# Substitutions in a minibinder directed at Bacteroides PqqD

The target was coenzyme PQQ synthesis protein D (PqqD) from Bacteroides, or possibly one domain of it. Its binding site spanned a set of strands and an adjoining helical surface.

Target sequence: MRQKEDLVLRKVGKQYLIVDTRDGRTDMSDVYCMNESAAMIWKKIGERECSIQEIAEWLCGEYDVDIDVALKDVEKQIDEWRKFGLIE

Starting sequence of the 67-residue binder: QRLRLGNSEDLPERIAVELLAEGPDGVRTVRYRVYRGRRVFVLEATVTDLDSFFDAADAFVRRIEAQ

Computed backbone of the complex, before any changes:
């Protein structure tokens, strides 16, 4: 999986925003918001190419969560990001 | 700590941005809207780059969160 190019993630209040910085900065209404936990996954994916399994295993080290639950949560999150057009 | 993932539909605030005017050298006038329950908070700001855009958004949202 790969993040779409020219996306910028920043903390805004307690949330995190993703903004598309391509030529389309003239229409900034396409912002995507997420909480800190989702943003940590986003940042992890952006550091290097990771499998869903690798991300889920990493989450189990960061949170009190079983691997089967983490796998389902990661798969759902990735699917949502794809549907919103953030991941290819 | 417990894992809880949240995105735009699951968050207590929805943030929207509208470009109002674009000037020279990357200068833009934008309108931030923050929807929180039945309330809408509005800020219009002039920003010159991504950093100033996010800084203004952050300051605005933090003021709303403190209410």
């Amino acid at each position: 999986m790969r993040q779409k190019e020219d996306l910028v993630l920043r903390k805004v209040g307690k949330q995190y925003l993703i903004v598309d910085t391509r030529d389309g900065r003239t229409d900034m209404s396409d912002v995507y918001c997420m909480n800190e936990s989702a943003a940590m996954i986003w940042k992890k994916i952006g550091e290097r190419e990771c499998s869903i399994q690798e991300i889920a295993e990493w989450l189990c080290g960061e949170y009190d969560v079983d691997i089967d639950v983490a796998l389902k949560d990661v798969e759902k999150q990735i699917d949502e990001w794809r549907k919103f057009g953030l991941i290819e | 700590q417990r894992l809880r993932l949240g995105n735009s539909e699951d968050l207590p605030e929805r943030i929207a941005v509208e470009l109002l005017a674009e000037g020279p050298d990357g200068v833009r006038t934008v309108r931030y809207r923050v929807y929180r329950g039945r309330r809408v908070f509005v800020l219009e700001a002039t920003v010159t780059d991504l950093d100033s855009f996010f800084d203004a958004a952050d300051a605005f949202v933090r003021r709303i969160e403190a209410q």

All structures and binding effects were computational predictions, with no experimental measurements behind them.

In the starting model, the binder's N-terminal loop placed L3 and L5 against the target's helices and formed backbone hydrogen bonds with target C33 and N35. The binder's first strand and its helix covered the target's strands around V8, V12, L17 and V19.

## Round 1: Y35E

The Y35E substitution ranked about level with the starting design, which was retained. Neither tyrosine nor glutamate made steady target contact from this position in the binder's second strand, which probably explained the tolerance.

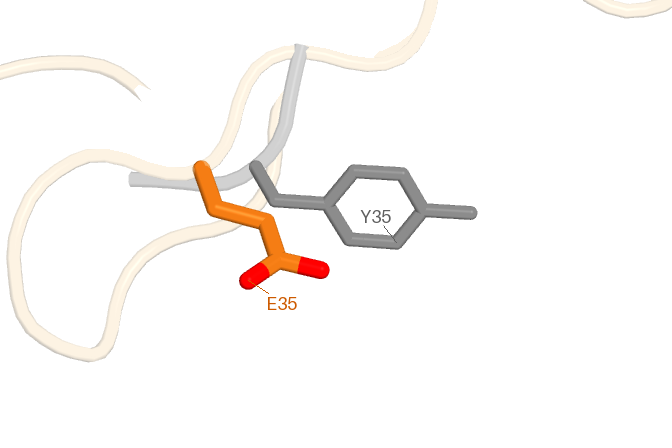
Y35E, with the old side chain gray and the new one orange; target residues, blue in close-ups, were too distant to be drawn here. Only one of the repeated predictions is pictured each time, with dashes for its possible hydrogen bonds; the discussion ignores those that don't recur across predictions.

## Round 2: E22R

E22R, in the first strand, left the modelled interaction essentially unchanged and was not kept. Glutamate had no steady partner, and arginine only grazed target R25 and T26, apparently too peripherally for the charge reversal to matter.

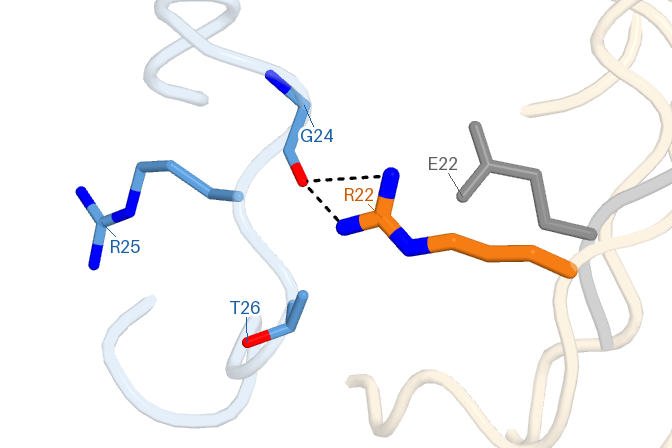
E22R beside target G24, R25 and T26.

## Round 3: I15V

With I15V, the design was predicted to bind far worse. This first-strand isoleucine had rested against target L17 and C33, whereas valine, one carbon smaller, reached only C33. Binder F53 also lost target V19 and M28, and binder F54 lost target V8. The shorter side chain may have unsettled the wider hydrophobic patch, despite a new salt bridge between binder D55 and target R10.

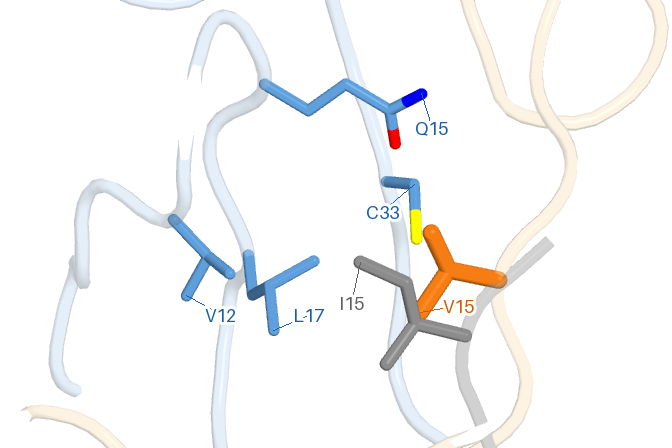
I15V among target V12, Q15, L17 and C33.

## Round 4: Q1F, R4Q and L50Y

Together, Q1F, R4Q and L50Y ranked far lower than the starting design. In the binder's loop, F1 still touched target Y63 but lacked the backbone hydrogen bond with target D64, while positions 4 and 6 each lost a backbone bond to target N35. On the helix, Y50 kept target T21 and exchanged V8 for V19 and M28. A loosened loop was a plausible cause, although no single substitution could be blamed.

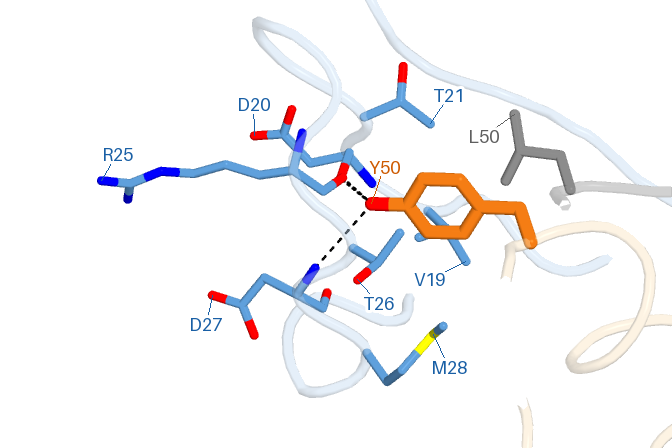
L50Y with nearby target residues, including V19, T21 and M28.

## Round 5: V61A

The modelled interaction became stronger with V61A. On the binder's helix, valine had contacted target V12 and G13, while alanine touched only V12. Binder I15 gained contact with V12, and binder E65 lost its packing against G13. Alanine favors helices, and its small size may have suited the approach to the target's loop, but the contacts did not establish a cause. This variant became the best design so far.

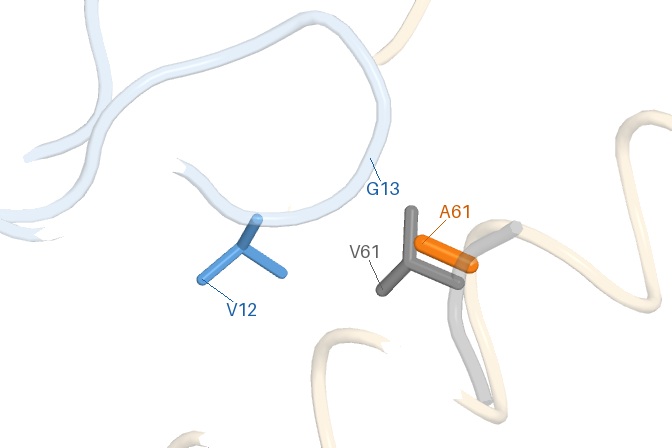
V61A opposite target V12 and G13.

## Round 6: G6A, E13L and Y35E

Adding G6A, E13L and Y35E gave a design that was superior by the score. In the binder's loop, A6 preserved glycine's backbone bonds to target N35 and added packing against it. L13 likewise kept a backbone bond to target Q15 while packing against that residue. Binder N7 gained a hydrogen bond to target Y32, although binder I15 lost target V12 and L17.

Binder E35 made no steady contact, and Y35E alone had been neutral. The loop substitutions were therefore the likelier contributors, but their effects were not separated. All three were carried forward with V61A.

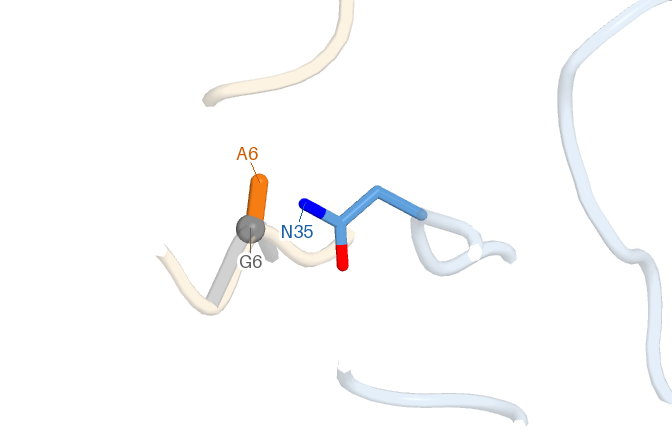
G6A next to target N35.

## Round 7: L13K

L13K made the modelled interaction much weaker than in the best design so far. Leucine's packing and backbone bond with target Q15 both vanished, and lysine found no steady partner. Binder L11 and L50 also lost contacts, suggesting that the flexible, charged side chain disturbed the fit beyond its own position.

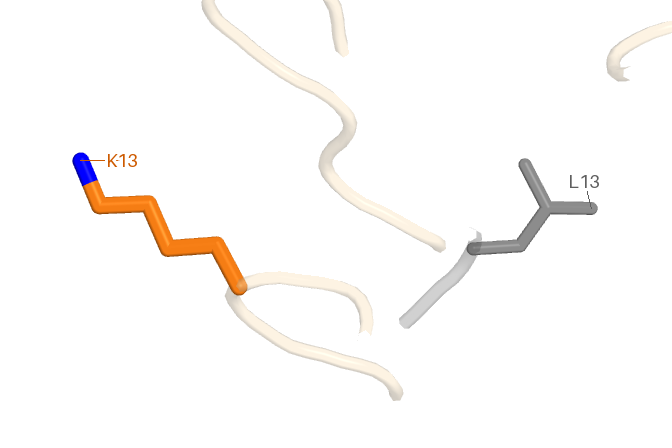
L13K, with the old binder laid onto the new pose and no target residue near enough to be drawn.

## Round 8: L13P

L13P was expected to hurt binding severely. Proline still lay against target Q15, but the backbone hydrogen bond was gone, and binder L5 and N7 lost their contacts with target Q77. Proline has no amide hydrogen and restricts the backbone, either of which could have disrupted the loop. Leucine was retained.

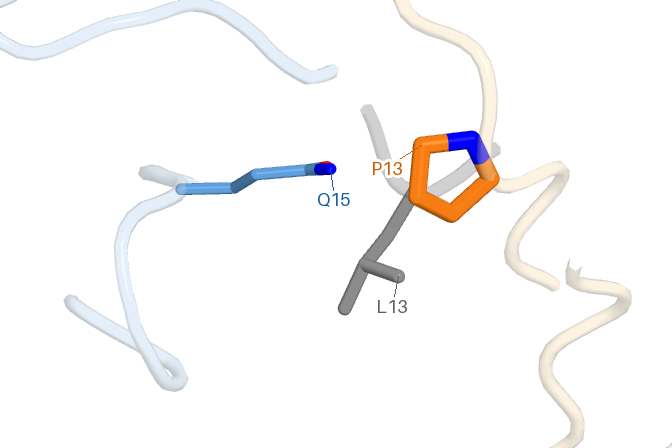
L13P against target Q15.

## Round 9: R28E

R28E made little difference to the ranking and was set aside. Arginine in the second strand had hydrogen-bonded to the backbone of target T26 and leaned on M28, whereas glutamate only brushed target R25 and M28. A new salt bridge between binder E22 and target R25 may have offset the loss.

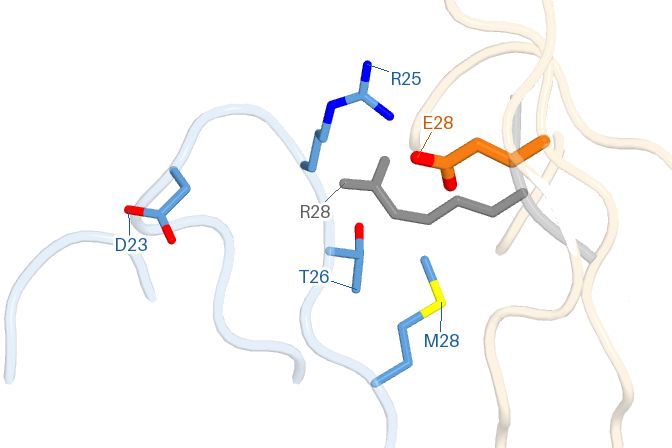
R28E near target D23, R25, T26 and M28.

## Round 10: L50R

The L50R variant was predicted to bind about as well as the best design so far and did not replace it. Leucine on the helix had contacted target V8 and T21. Arginine kept V8 and brought its positive charge close to target R10, with no evident net penalty.

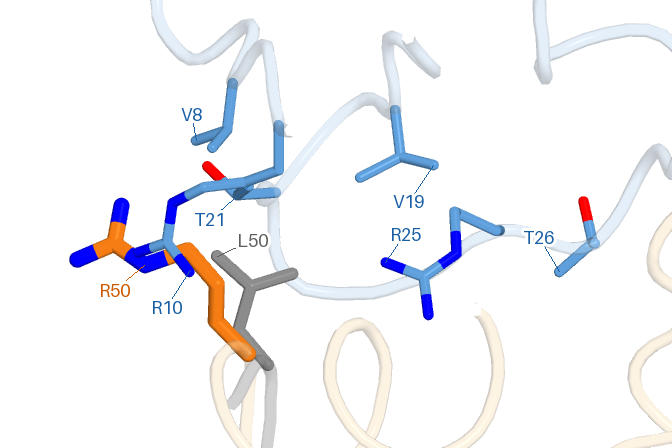
L50R with surrounding target residues, including V8, R10 and T21.

## Round 11: L50K

L50K was also roughly neutral by the score, so leucine stayed. Lysine lost target T21 and scarcely reached V8, while binder N7 regained packing with target E80. Both basic replacements suggested that leucine's packing at position 50 was dispensable.

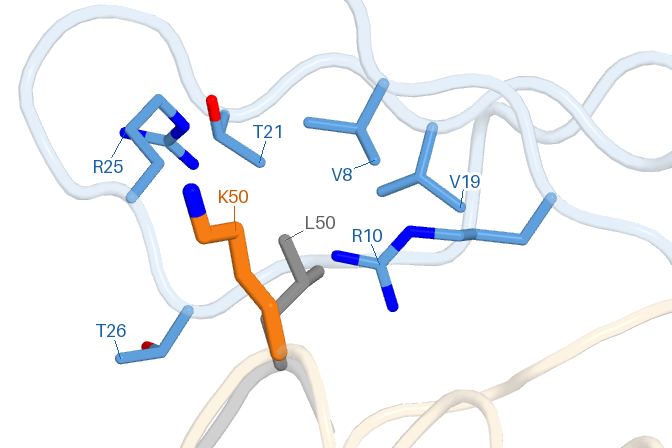
L50K in the vicinity of target V8, R10, V19 and T21.

## Round 12: D25E, A61L and E65D

The combination of D25E, A61L and E65D ranked far lower. Binder loop position 25 had no steady contact before or after. On the helix, L61 still met target V12, but D65 gave up glutamate's packing with target G13 and K14 and its hydrogen bond to the K14 backbone. Binder L13 also lost its bond to target Q15. Shorter reach at 65 or added bulk at 61 could have been responsible, but neither was tested alone.

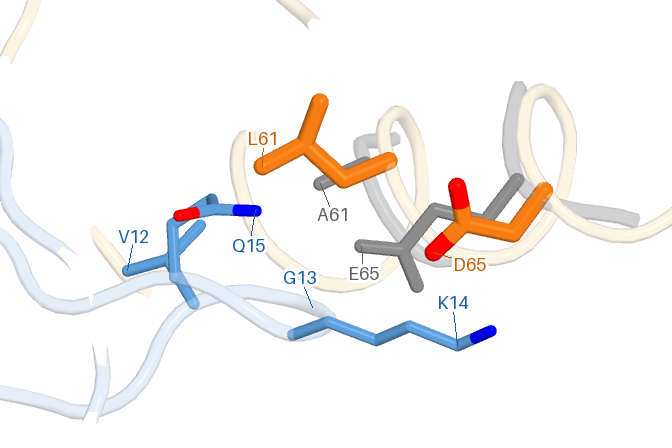
E65D and A61L along target V12, G13, K14 and Q15.

## Round 13: D58S

D58S was expected neither to help nor to hurt and was not adopted. Like aspartate, serine at this helix position touched target V12 and hydrogen-bonded to the G13 backbone. A small polar group seemed sufficient, with no need for a negative charge.

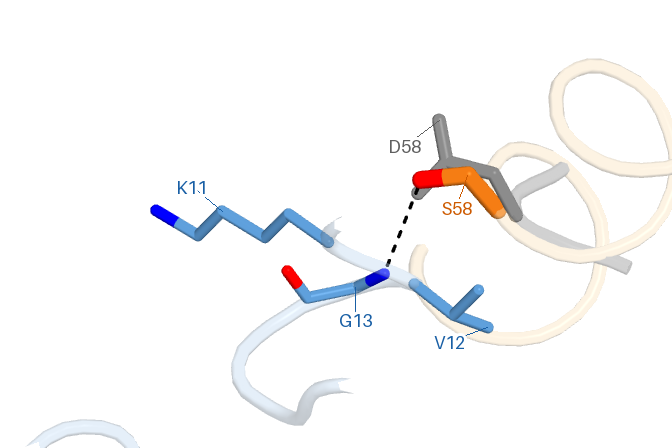
D58S beside target K11, V12 and G13.

## Round 14: Q1Y, R2Y and R28H

Q1Y, R2Y and R28H together weakened the modelled interaction. At the binder's N-terminus, Y1 lay against target Y63 and V65 but lost glutamine's hydrogen bonds to the backbones of E62 and D64. Binder position 2 exchanged a glancing contact with target Y63 for a backbone bond to S37. In the second strand, H28 lost arginine's contacts with target T26 and M28. Because a similar loss had been tolerated in R28E, the N-terminal changes were the more likely, though unproven, cause.

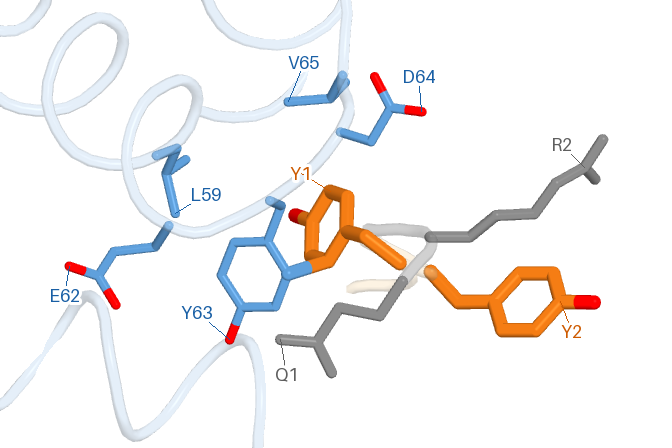
Q1Y and R2Y with target L59, E62, Y63, D64 and V65.

## Round 15: S8Y, L13F and A57M

The design carrying S8Y, L13F and A57M was far inferior by the score. Binder Y8 reached target F84 but lost serine's backbone bond with C33. Binder F13 preserved both interactions with target Q15, and M57 on the helix added target L17 to its V12 contact. Meanwhile, binder A6 lost its backbone pairing with target N35. The larger side chains may collectively have gained packing at the expense of the loop's alignment.

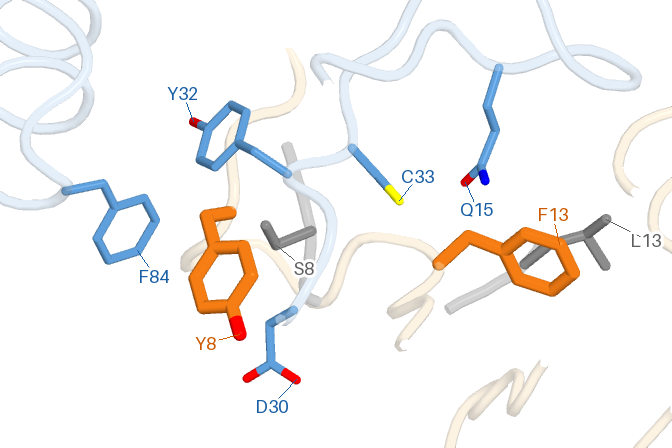
S8Y and L13F with target Q15, D30, Y32, C33 and F84.

## Round 16: S8R

With S8R, the design was predicted to bind better. Arginine retained serine's backbone hydrogen bond with target C33 and added packing against target Y32 and F84. Its long chain and flat, positively charged end suit aromatic surfaces, which may have let it extend the interface without displacing the loop. It was carried forward into the best design so far.

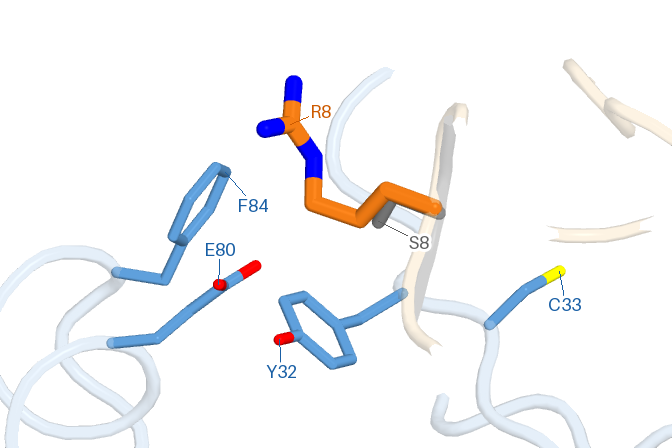
S8R among target Y32, C33, E80 and F84.

## Round 17: R8H

R8H ranked lower, and arginine was kept. Histidine contacted the same target residues, Y32 and F84, and maintained the backbone bond with C33, so the contacts alone did not explain the decline. Its shorter reach or usually neutral charge, near the acidic target E80, may have mattered.

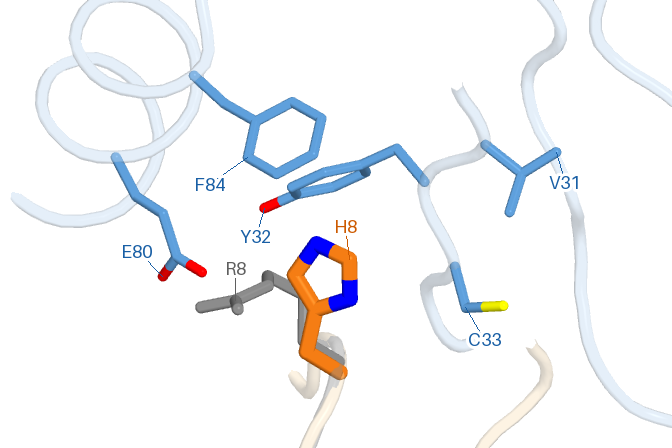
R8H with target V31, Y32, C33, E80 and F84.

## The final design and what the target favored

The best design overall came from round 16 and carried G6A, S8R, E13L, Y35E and V61A. It ranked far higher than the starting design, and its interface was predicted with confidence.

Final sequence: QRLRLANREDLPLRIAVELLAEGPDGVRTVRYRVERGRRVFVLEATVTDLDSFFDAADAFARRIEAQ

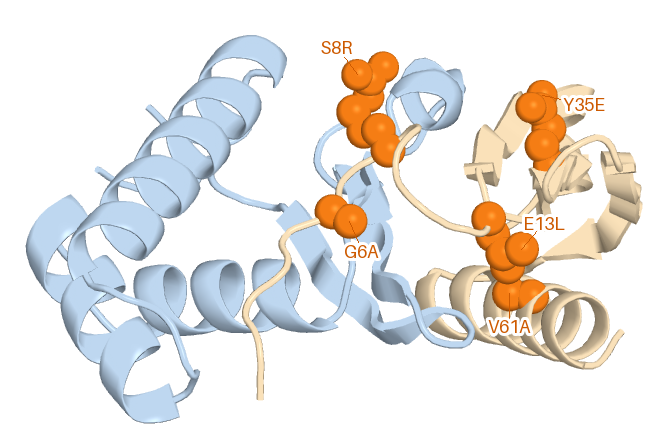
The final complex, with the target pale blue, the binder pale orange and side chains that differ from the start as orange spheres.

The predictions favored a binder loop held by backbone hydrogen bonds: position 1 to target D64, positions 4 and 6 to N35, position 8 to C33 and position 13 to Q15. Added packing was favored where these bonds survived, with arginine at 8 and the jointly introduced alanine at 6 and leucine at 13. Binder L3, L5, L11, V17, F53 and F54 supplied hydrophobic contacts, although none was varied.

Against the target's strands and their connecting loop, the predictions preferred isoleucine to valine at binder position 15 and alanine to valine at 61. Either aspartate or serine served at 58, and glutamate at 65 reached the backbone of target K14. Binder positions 22, 28, 35 and 50 tolerated the charged replacements tested.

The substitutions to avoid, as modelled, were valine at 15, lysine or proline at 13, and histidine in place of arginine at 8. Combinations that added bulk while sacrificing the loop's backbone hydrogen bonds were consistently predicted to bind worse.